# Reading an antibody interface on an MPN domain protein

Our target is an MPN domain-containing protein from the Sphingomonadaceae. The site we are looking at is built mostly from beta strands and neighbouring loops, and our binder is an antibody Fv.

Target sequence: MADVETLRVIHIDAAGGVIAVEDYPGNASAVALPLRRVIGDALRLDTRGLILSHNHPGGDPQPSAADRAATSLLARVAAALGIRVHDHLIRGGGRCVSFRQLGLL

Starting design: VH: EVQLQESGAELMKPGASVKISCKATGYSITDGKMEWIKQRPGHSLEWIGEINAKLGTIYYNEKVKGKVTFTADASSNTAYMQLSSLTSEDSAVYYCARNPLGDDYWGQGTTLTVSS VL: DIELTQSPATLSVTPGDSVSLSCRASQSVYMLLHWYQQKSHESPRLLIKYASTLESGIPSRFSGSGSGTDFTLSINSVETEDFGVYFCQQDILFYDTFGGGTKLDIK

A model of the two together, with the target as the first chain:
């Protein structure tokens, strides 16, 4: 198997507990967040919070412009539905970067 | 009822290759991921990697990249881990395991001894 | 990579004592921290998932707390069947790590 980008979405309920962890496949290039699928799953699960994570097979954990745009859009849509996006973490080259720590959330 | 049954103990010489199997019953290995964990005697657990047959993804611990290959066979509902170029540092118990959000299941462990 | 540091390495207690075991992460893992018990010659057994959720079939004397970087497994009134090694594990970033373990011994 080749290294590919995979998105992990952690769903948190109103009581602060983890209710689901869903992995969404991508490809080895820039990955658009599957907004419809993530939001659809969140509504089905009655999700109140989300933590996102994905990997960069190329080894650079810095968010791409596409990562930033997709995360911003998801956060805005989620907020309108009463769902908080707590963070988006990126792993690359054995390193991890946090959107929240970068001020992007 | 979910059960993970691993292949039996192996005694191998340095430089050889071995293939350890993990047969699942009670669920389909194509429904999620299978993890592999190593434990040397007296040491902690070490994550080797995972194969997610549902998503078609494989991740290896960087420390074992090039030594380990995961495969899965849906028709026999069996996951495999192949170790190549064996050394004494590969002597350990190897577990297959399923992710913890669902029910947690571990194989019984496969003891690999690599001896000159 | 995320390192998990468990302390103490060994804890000797008498049945009936209550104990707390520590796990520290080198960076935040939020609540994605799990606790396992391993008895001699057995596979690990999940006790606590997601920092504080007790796995089905695990006695209520076990509990977990913490988030971010500092986590605690508590055993209220240790029983003789509880002796063994306890491991914490994180799985936030498609790369799991385990702590070094805490051995719970009879005094």
């Amino acid at each position: 198997m080749a290294d590919v980008e995979t998105l992990r979405v952690i769903h948190i309920d109103a009581a602060g507990g983890v209710i689901a962890v869903e992995d969404y496949p991508g490809n080895a290039s820039a990955v658009a967040l599957p907004l419809r699928r993530v939001i659809g799953d969140a509504l089905r699960l009655d999700t109140r919070g989300l933590i996102l994570s994905h990997n960069h097979p190329g080894g650079d954990p810095q968010p791409s412009a596409a990562d930033r745009a997709a995360t911003s859009l998801l956060a805005r849509v989620a907020a309108a539905l009463g769902i908080r996006v707590h963070d988006h973490l990126i792993r690359g080259g054995g390193r991890c970067v946090s959107f929240r720590q970068l001020g992007l959330l | 009822e979910v059960q993970l049954q691993e292949s039996g103990a192996e005694l191998m010489k340095p430089g050889a290759s071995v293939k350890i199997s993990c047969k699942a019953t009670g669920y389909s290995i194509t429904d999620g991921k299978m993890e592999w964990i190593k434990q040397r005697p007296g040491h902690s657990l070490e994550w080797i990697g995972e194969i997610n047959a549902k998503l078609g993804t494989i991740y290896y611990n960087e420390k074992v990249k090039g030594k380990v290959t995961f495969t899965a066979d849906a028709s026999s509902n069996t996951a495999y881990m192949q170790l190549s170029s064996l050394t004494s540092e590969d002597s350990a118990v190897y577990y297959c395991a399923r992710n913890p959000l669902g029910d947690d299941y571990w194989g019984q462990g496969t003891t690999l001894t690599v001896s000159s | 990579d995320i390192e998990l540091t468990q302390s103490p390495a060994t804890l000797s207690v008498t049945p009936g004592d209550s104990v707390s075991l520590s796990c520290r992460a080198s960076q935040s893992v939020y609540m994605l921290l799990h606790w396992y018990q391993q008895k001699s010659h057995e596979s690990p057994r999940l006790l606590i998932k997601y920092a504080s959720t007790l796995e089905s079939g695990i006695p209520s004397r076990f509990s977990g707390s913490g988030s971010g970087t500092d986590f605690t497994l508590s055993i209220n009134s240790v029983e003789t069947e509880d002796f063994g090694v306890y491991f914490c594990q994180q799985d936030i970033l498609f790369y799991d790590t385990f702590g070094g373990g805490t051995k719970l011994d009879i005094k």

Numbering runs sequentially along each chain, rather than following an antibody scheme. The target offers hydrophobic side chains, including Ile10, Val18, Val21, Ile51 and Leu89, among polar ones such as Arg8, Ser53, Asp87 and Arg91.

Every structure and binding change here is a computational prediction, unconfirmed by measurement. Each round mutates the best design so far, the incumbent, and is judged against it.

## Round 1: Two leucines

A first look at heavy-chain Leu101 to Phe with light-chain Leu93 to Gln predicts much weaker binding. Leu101, in CDR-H3, rests on target Val21, while Leu93, in CDR-L3, lies against target Leu89, Arg91 and Cys96. The variant cannot be placed reliably, and we cannot blame either mutation individually. We keep the starting design.

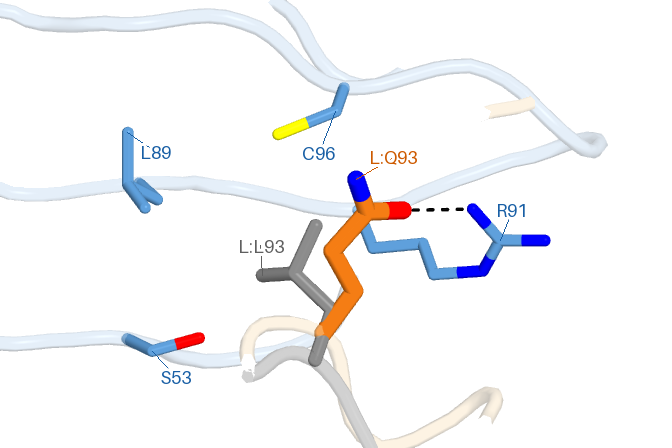
Light-chain Leu93 to Gln near target Ser53, Leu89, Arg91 and Cys96, with the old side chain gray, the new one orange and target residues blue. Throughout, dashed lines are the polar contacts of just the one model drawn; the text goes by what most predictions agree on, which may be fewer bonds.

## Round 2: Light-chain position 95

Once we change light-chain Tyr95 to Arg, binding is expected to decrease. The CDR-L3 tyrosine lies against target Arg91, and we are trading its ring for a positive charge. That may be awkward in this particular design, but without a trustworthy pose the cause stays open.

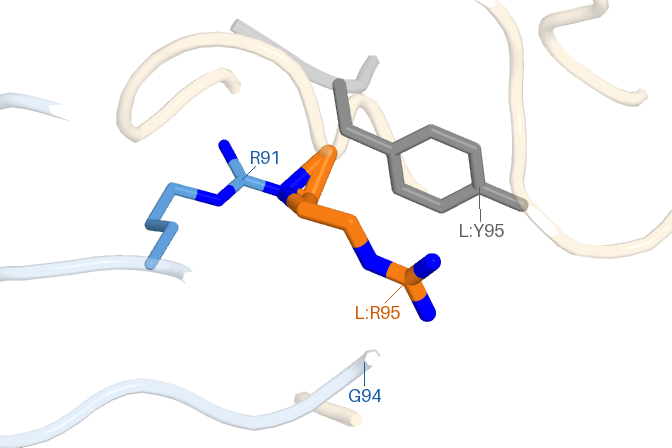
Light-chain Tyr95 to Arg, with target Arg91 and Gly94.

## Round 3: Light-chain position 32

With light-chain Leu32 to Lys, predicted binding weakens sharply. This CDR-L1 leucine meets target Ile10, one greasy side chain against another. No dependable pose emerges for lysine, plausibly because its charge wants water and this contact offers little.

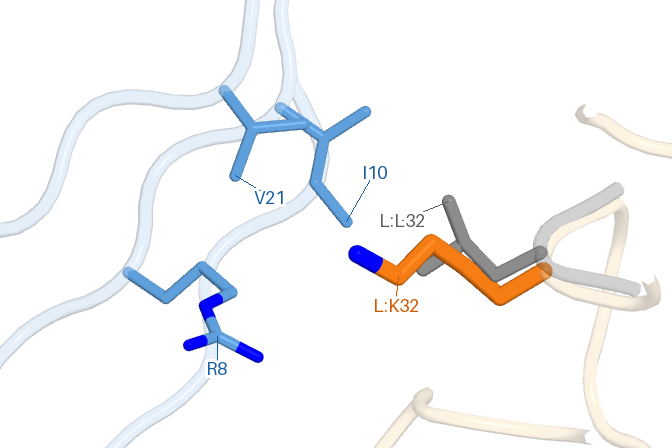
Light-chain Leu32 to Lys, overlaid on the earlier pose, with target Arg8, Ile10 and Val21.

## Round 4: CDR-H2 and CDR-L1

Given heavy-chain Leu55 to His and light-chain Tyr30 to Asp, modelled binding drops steeply. Leu55 touches target Asp23 and Pro25. Tyr30 covers target Ile51, Asp87 and Leu89 and hydrogen-bonds to Asp87. Aspartate would remove the ring and put acid near acid. That is a reasonable suspicion, but the placement is uncertain and the histidine may contribute too.

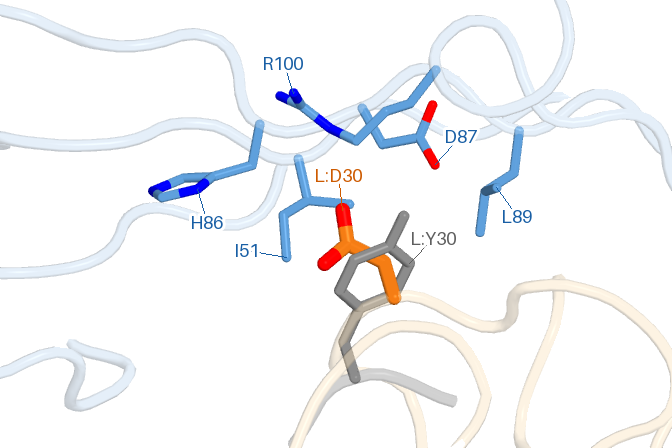
Light-chain Tyr30 to Asp, with target Ile51, Asp87 and Leu89.

## Round 5: Light-chain positions 32 and 92

The variant with light-chain Leu32 to Gly and Ile92 to Val looks, computationally, like a far worse binder. Leu32 covers target Ile10; Ile92, in CDR-L3, touches target Leu89 and hydrogen-bonds through its backbone to Ser53. We get no clear pose, but both mutations shrink hydrophobic side chains, so together they may leave gaps.

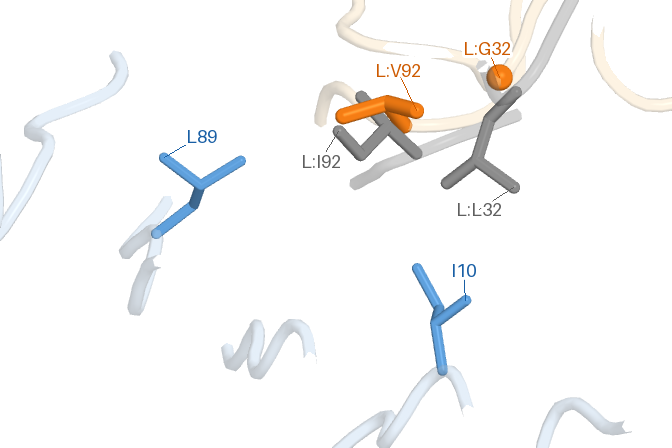
Light-chain Ile92 to Val and Leu32 to Gly, overlaid on the earlier pose, with target Ile10 and Leu89.

## Round 6: Light-chain positions 93 and 95

What light-chain Leu93 to Gly and Tyr95 to Gln do to predicted binding is weaken it greatly. Both original residues lean on target Arg91, and Leu93 also reaches Leu89 and Cys96. Glycine has no side chain to offer and may loosen the loop, though this poorly defined complex cannot separate the two effects.

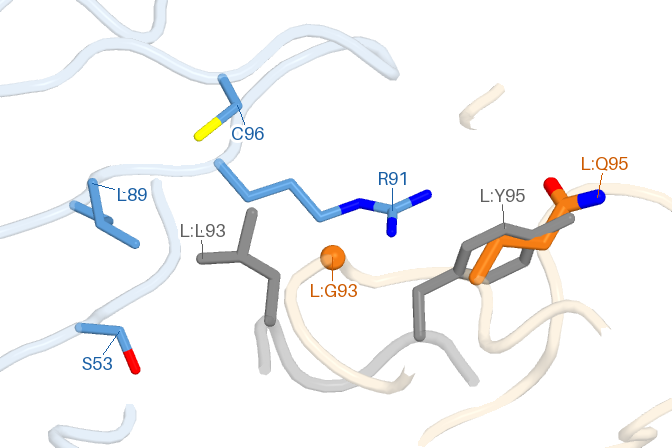
Light-chain Leu93 to Gly and Tyr95 to Gln, overlaid on the earlier pose, with target Ser53, Leu89, Arg91 and Cys96.

## Round 7: Light-chain position 92

On a quick pass, light-chain Ile92 to Trp seems to hurt predicted binding. Isoleucine sits against target Leu89 with its backbone bonded to Ser53. Tryptophan is also hydrophobic, but perhaps too bulky for that close approach; the model settles on no convincing arrangement.

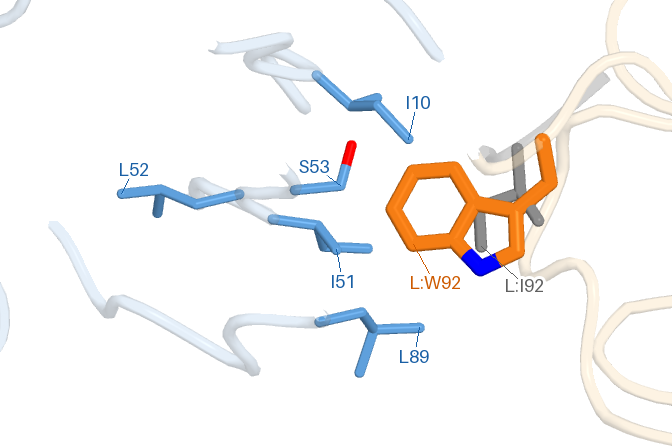
Light-chain Ile92 to Trp, with target Ile10, Ile51, Ser53 and Leu89.

## Round 8: Light-chain positions 30 and 32

Once we combine light-chain Tyr30 to Leu and Leu32 to Thr, binding is expected to fall a long way. Leucine cannot make the tyrosine's hydrogen bond to target Asp87, and threonine offers target Ile10 less hydrophobic surface. Either loss could matter, and the pose is too uncertain to tell us more.

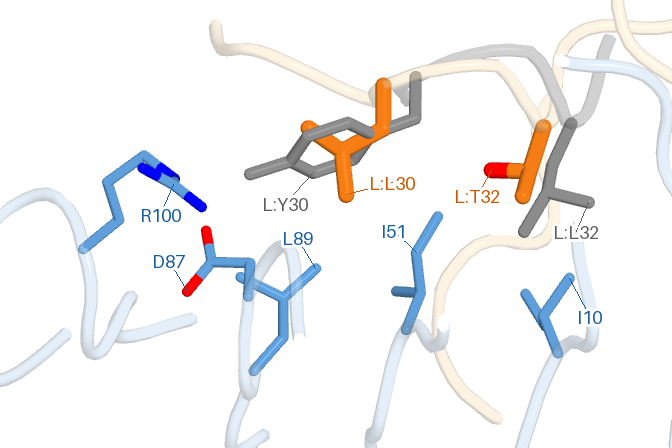
Light-chain Tyr30 to Leu and Leu32 to Thr, with target Ile10, Ile51, Asp87 and Leu89.

## Round 9: Heavy-chain position 59

With heavy-chain Tyr59 to Trp, computed binding weakens severely. This CDR-H2 tyrosine hydrogen-bonds to target Thr6 and Asn55 and rests against Asn55. Tryptophan, larger and lacking the hydroxyl, probably fits this polar spot badly, although we have no reliable structure for it. The starting design remains the incumbent.

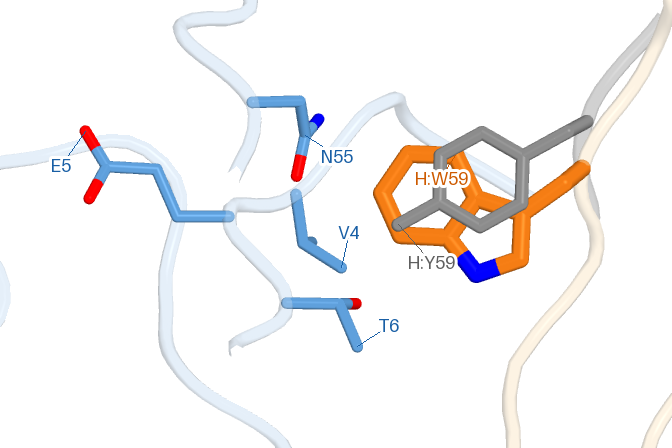
Heavy-chain Tyr59 to Trp, overlaid on the earlier pose, with target Val4, Thr6 and Asn55.

## Round 10: Light-chain positions 53 and 93

Given light-chain Thr53 to Lys and Leu93 to Gln, predicted binding rises. In CDR-L2, Thr53 has no steady contact, and lysine only grazes target Val18. Gln93 gives up target Leu89, keeps Arg91 and Cys96, and adds a hydrogen bond to Ser53 and one through its backbone to Arg8.

Elsewhere, heavy-chain Tyr59 bonds to the backbone of target Val4, while light-chain Met31 loses target Ile51. Glutamine's ability to both pack and hydrogen-bond is an attractive explanation, but it is not tested alone. We carry both mutations forward.

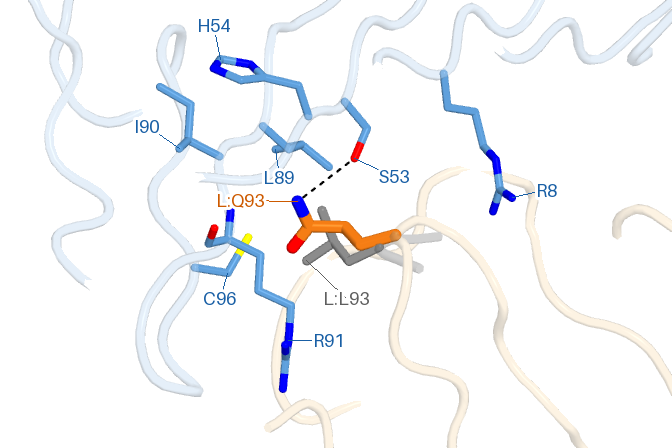
Light-chain Leu93 to Gln, with target Arg8, Ser53, Leu89, Arg91 and Cys96.

## Round 11: Heavy-chain position 101

The heavy-chain Leu101 to Phe variant is predicted to be a far better binder than the incumbent. Leucine touches only target Val21; the broader ring also reaches Arg8, presumably filling the space more fully. Heavy-chain Glu50 gains a salt bridge to target Arg8, light-chain Leu32 reaches target Val21, and light-chain Phe94 exchanges target Asp23 for His54.

We keep it. Notice that Phe101 and Gln93 fare badly together in round 1. The only sequence difference now is light-chain Lys53, so context matters, though its faint contact does not explain how.

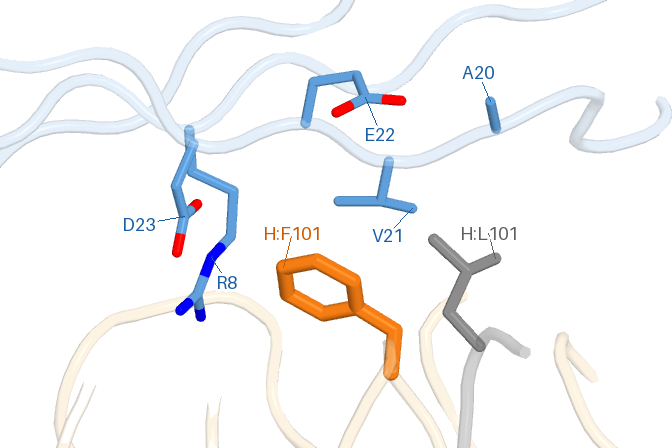
Heavy-chain Leu101 to Phe, with target Arg8, Ala20, Val21 and Asp23.

## Round 12: CDR-H3 and CDR-L3

What heavy-chain Pro100 to Asp and light-chain Tyr95 to Arg do to modelled binding is strengthen it. Position 100 has no steady target contact before or after, and Arg95 has none either, giving up the tyrosine's contact with target Arg91.

The gains lie elsewhere: heavy-chain Phe101 spreads onto target Ile19 and Ala20, and light-chain Ile2 meets target Cys96. Heavy-chain Glu50 loses both its salt bridge to target Arg8 and its unfavorable closeness to Asp23, and heavy-chain Tyr59 loses its bond to target Asn55.

Removing proline may let CDR-H3 resettle, but we cannot apportion credit. Arg95, unfavorable in round 2, is at least tolerated here. Both mutations join the incumbent.

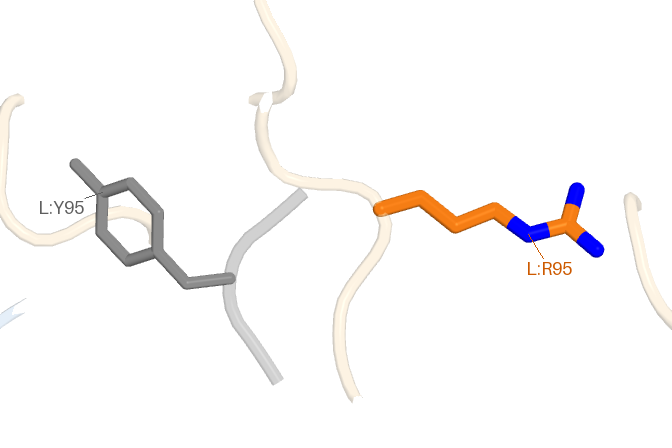
Light-chain Tyr95 to Arg, with the old binder overlaid on the new pose and no target residue close enough to draw.

## Round 13: Light-chain position 94

A first look at light-chain Phe94 to Gln suggests much poorer computed binding. This CDR-L3 ring now lies against target Asn55 and Arg91. Polar neighbours can still favor a flat aromatic face, which flexible glutamine may fail to replace. The variant has no well-defined pose.

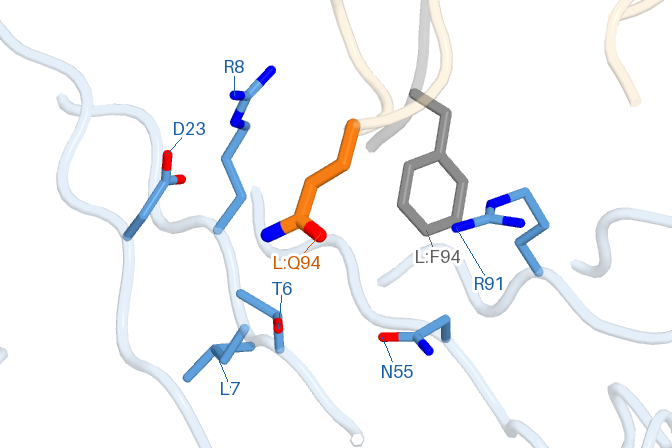
Light-chain Phe94 to Gln, with target Arg8, Asn55 and Arg91.

## Round 14: Light-chain position 50

Once we change light-chain Tyr50 to Met, binding is expected to decrease dramatically. The CDR-L2 tyrosine covers target Val18. We cannot place the variant securely, but since methionine is hydrophobic too, the ring's shape and rigidity may be what counts.

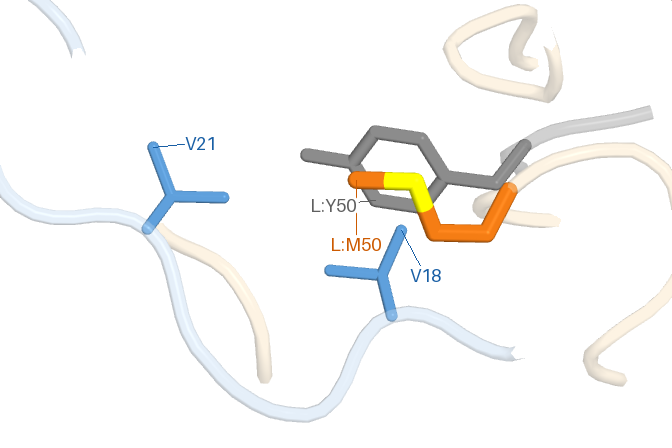
Light-chain Tyr50 to Met, with target Val18 and Val21.

## Round 15: Light-chain position 92

With light-chain Ile92 to Trp, predicted binding weakens greatly. Ile92 now nestles against target Leu89, Arg91 and Cys96, its backbone bonded to Arg91. As in round 7, tryptophan yields no credible pose, again suggesting crowding. The incumbent stands.

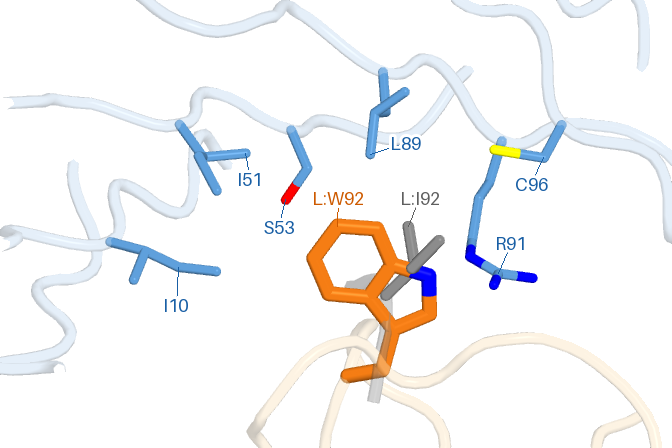
Light-chain Ile92 to Trp, with target Leu89, Arg91 and Cys96.

## What this target wants

Our best design comes from round 12, with a confidently modelled interface and far better predicted binding than the start. It carries heavy-chain Pro100 to Asp and Leu101 to Phe, plus light-chain Thr53 to Lys, Leu93 to Gln and Tyr95 to Arg.

Final design: VH: EVQLQESGAELMKPGASVKISCKATGYSITDGKMEWIKQRPGHSLEWIGEINAKLGTIYYNEKVKGKVTFTADASSNTAYMQLSSLTSEDSAVYYCARNDFGDDYWGQGTTLTVSS VL: DIELTQSPATLSVTPGDSVSLSCRASQSVYMLLHWYQQKSHESPRLLIKYASKLESGIPSRFSGSGSGTDFTLSINSVETEDFGVYFCQQDIQFRDTFGGGTKLDIK

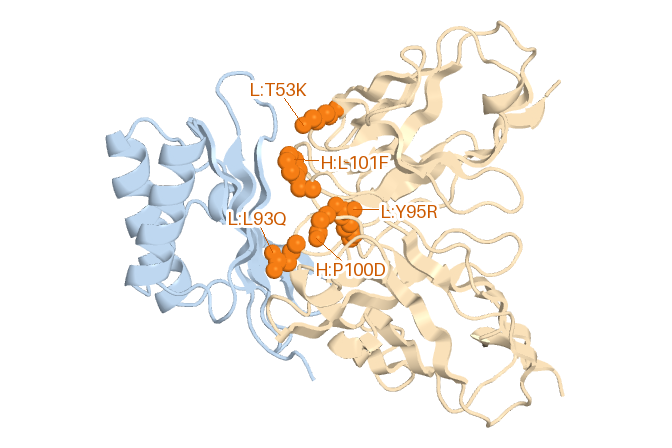
The final complex, with the target pale blue, the binder pale orange and the mutated side chains as orange spheres.

The predictions favor well-fitted cover for the target's hydrophobic surface. That means an aromatic at heavy-chain 101 across target Val18 to Val21 and, on the light chain, Leu32 on target Ile10, Tyr50 on Val18, compact Ile92 on Leu89, and Tyr30 covering Ile51 while bonding to Asp87.

Around the polar residues, they favor light-chain Gln93, which finally hydrogen-bonds to target Thr6, Arg8, Ser53 and Asn55, with the ring of Phe94 beside it. Light-chain Asp91 and Asp96 form salt bridges with target Arg8 and Arg91, respectively, though neither is tested by mutation.

They disfavor a charge at light-chain 32, tryptophan at light-chain 92 or heavy-chain 59, and replacing the rings at light-chain 50 and 94. Pairs that shrink light-chain 30 or 32 also fare poorly. Finally, they favor judging each mutation in context, since its predicted effect can reverse as the rest of the binder changes.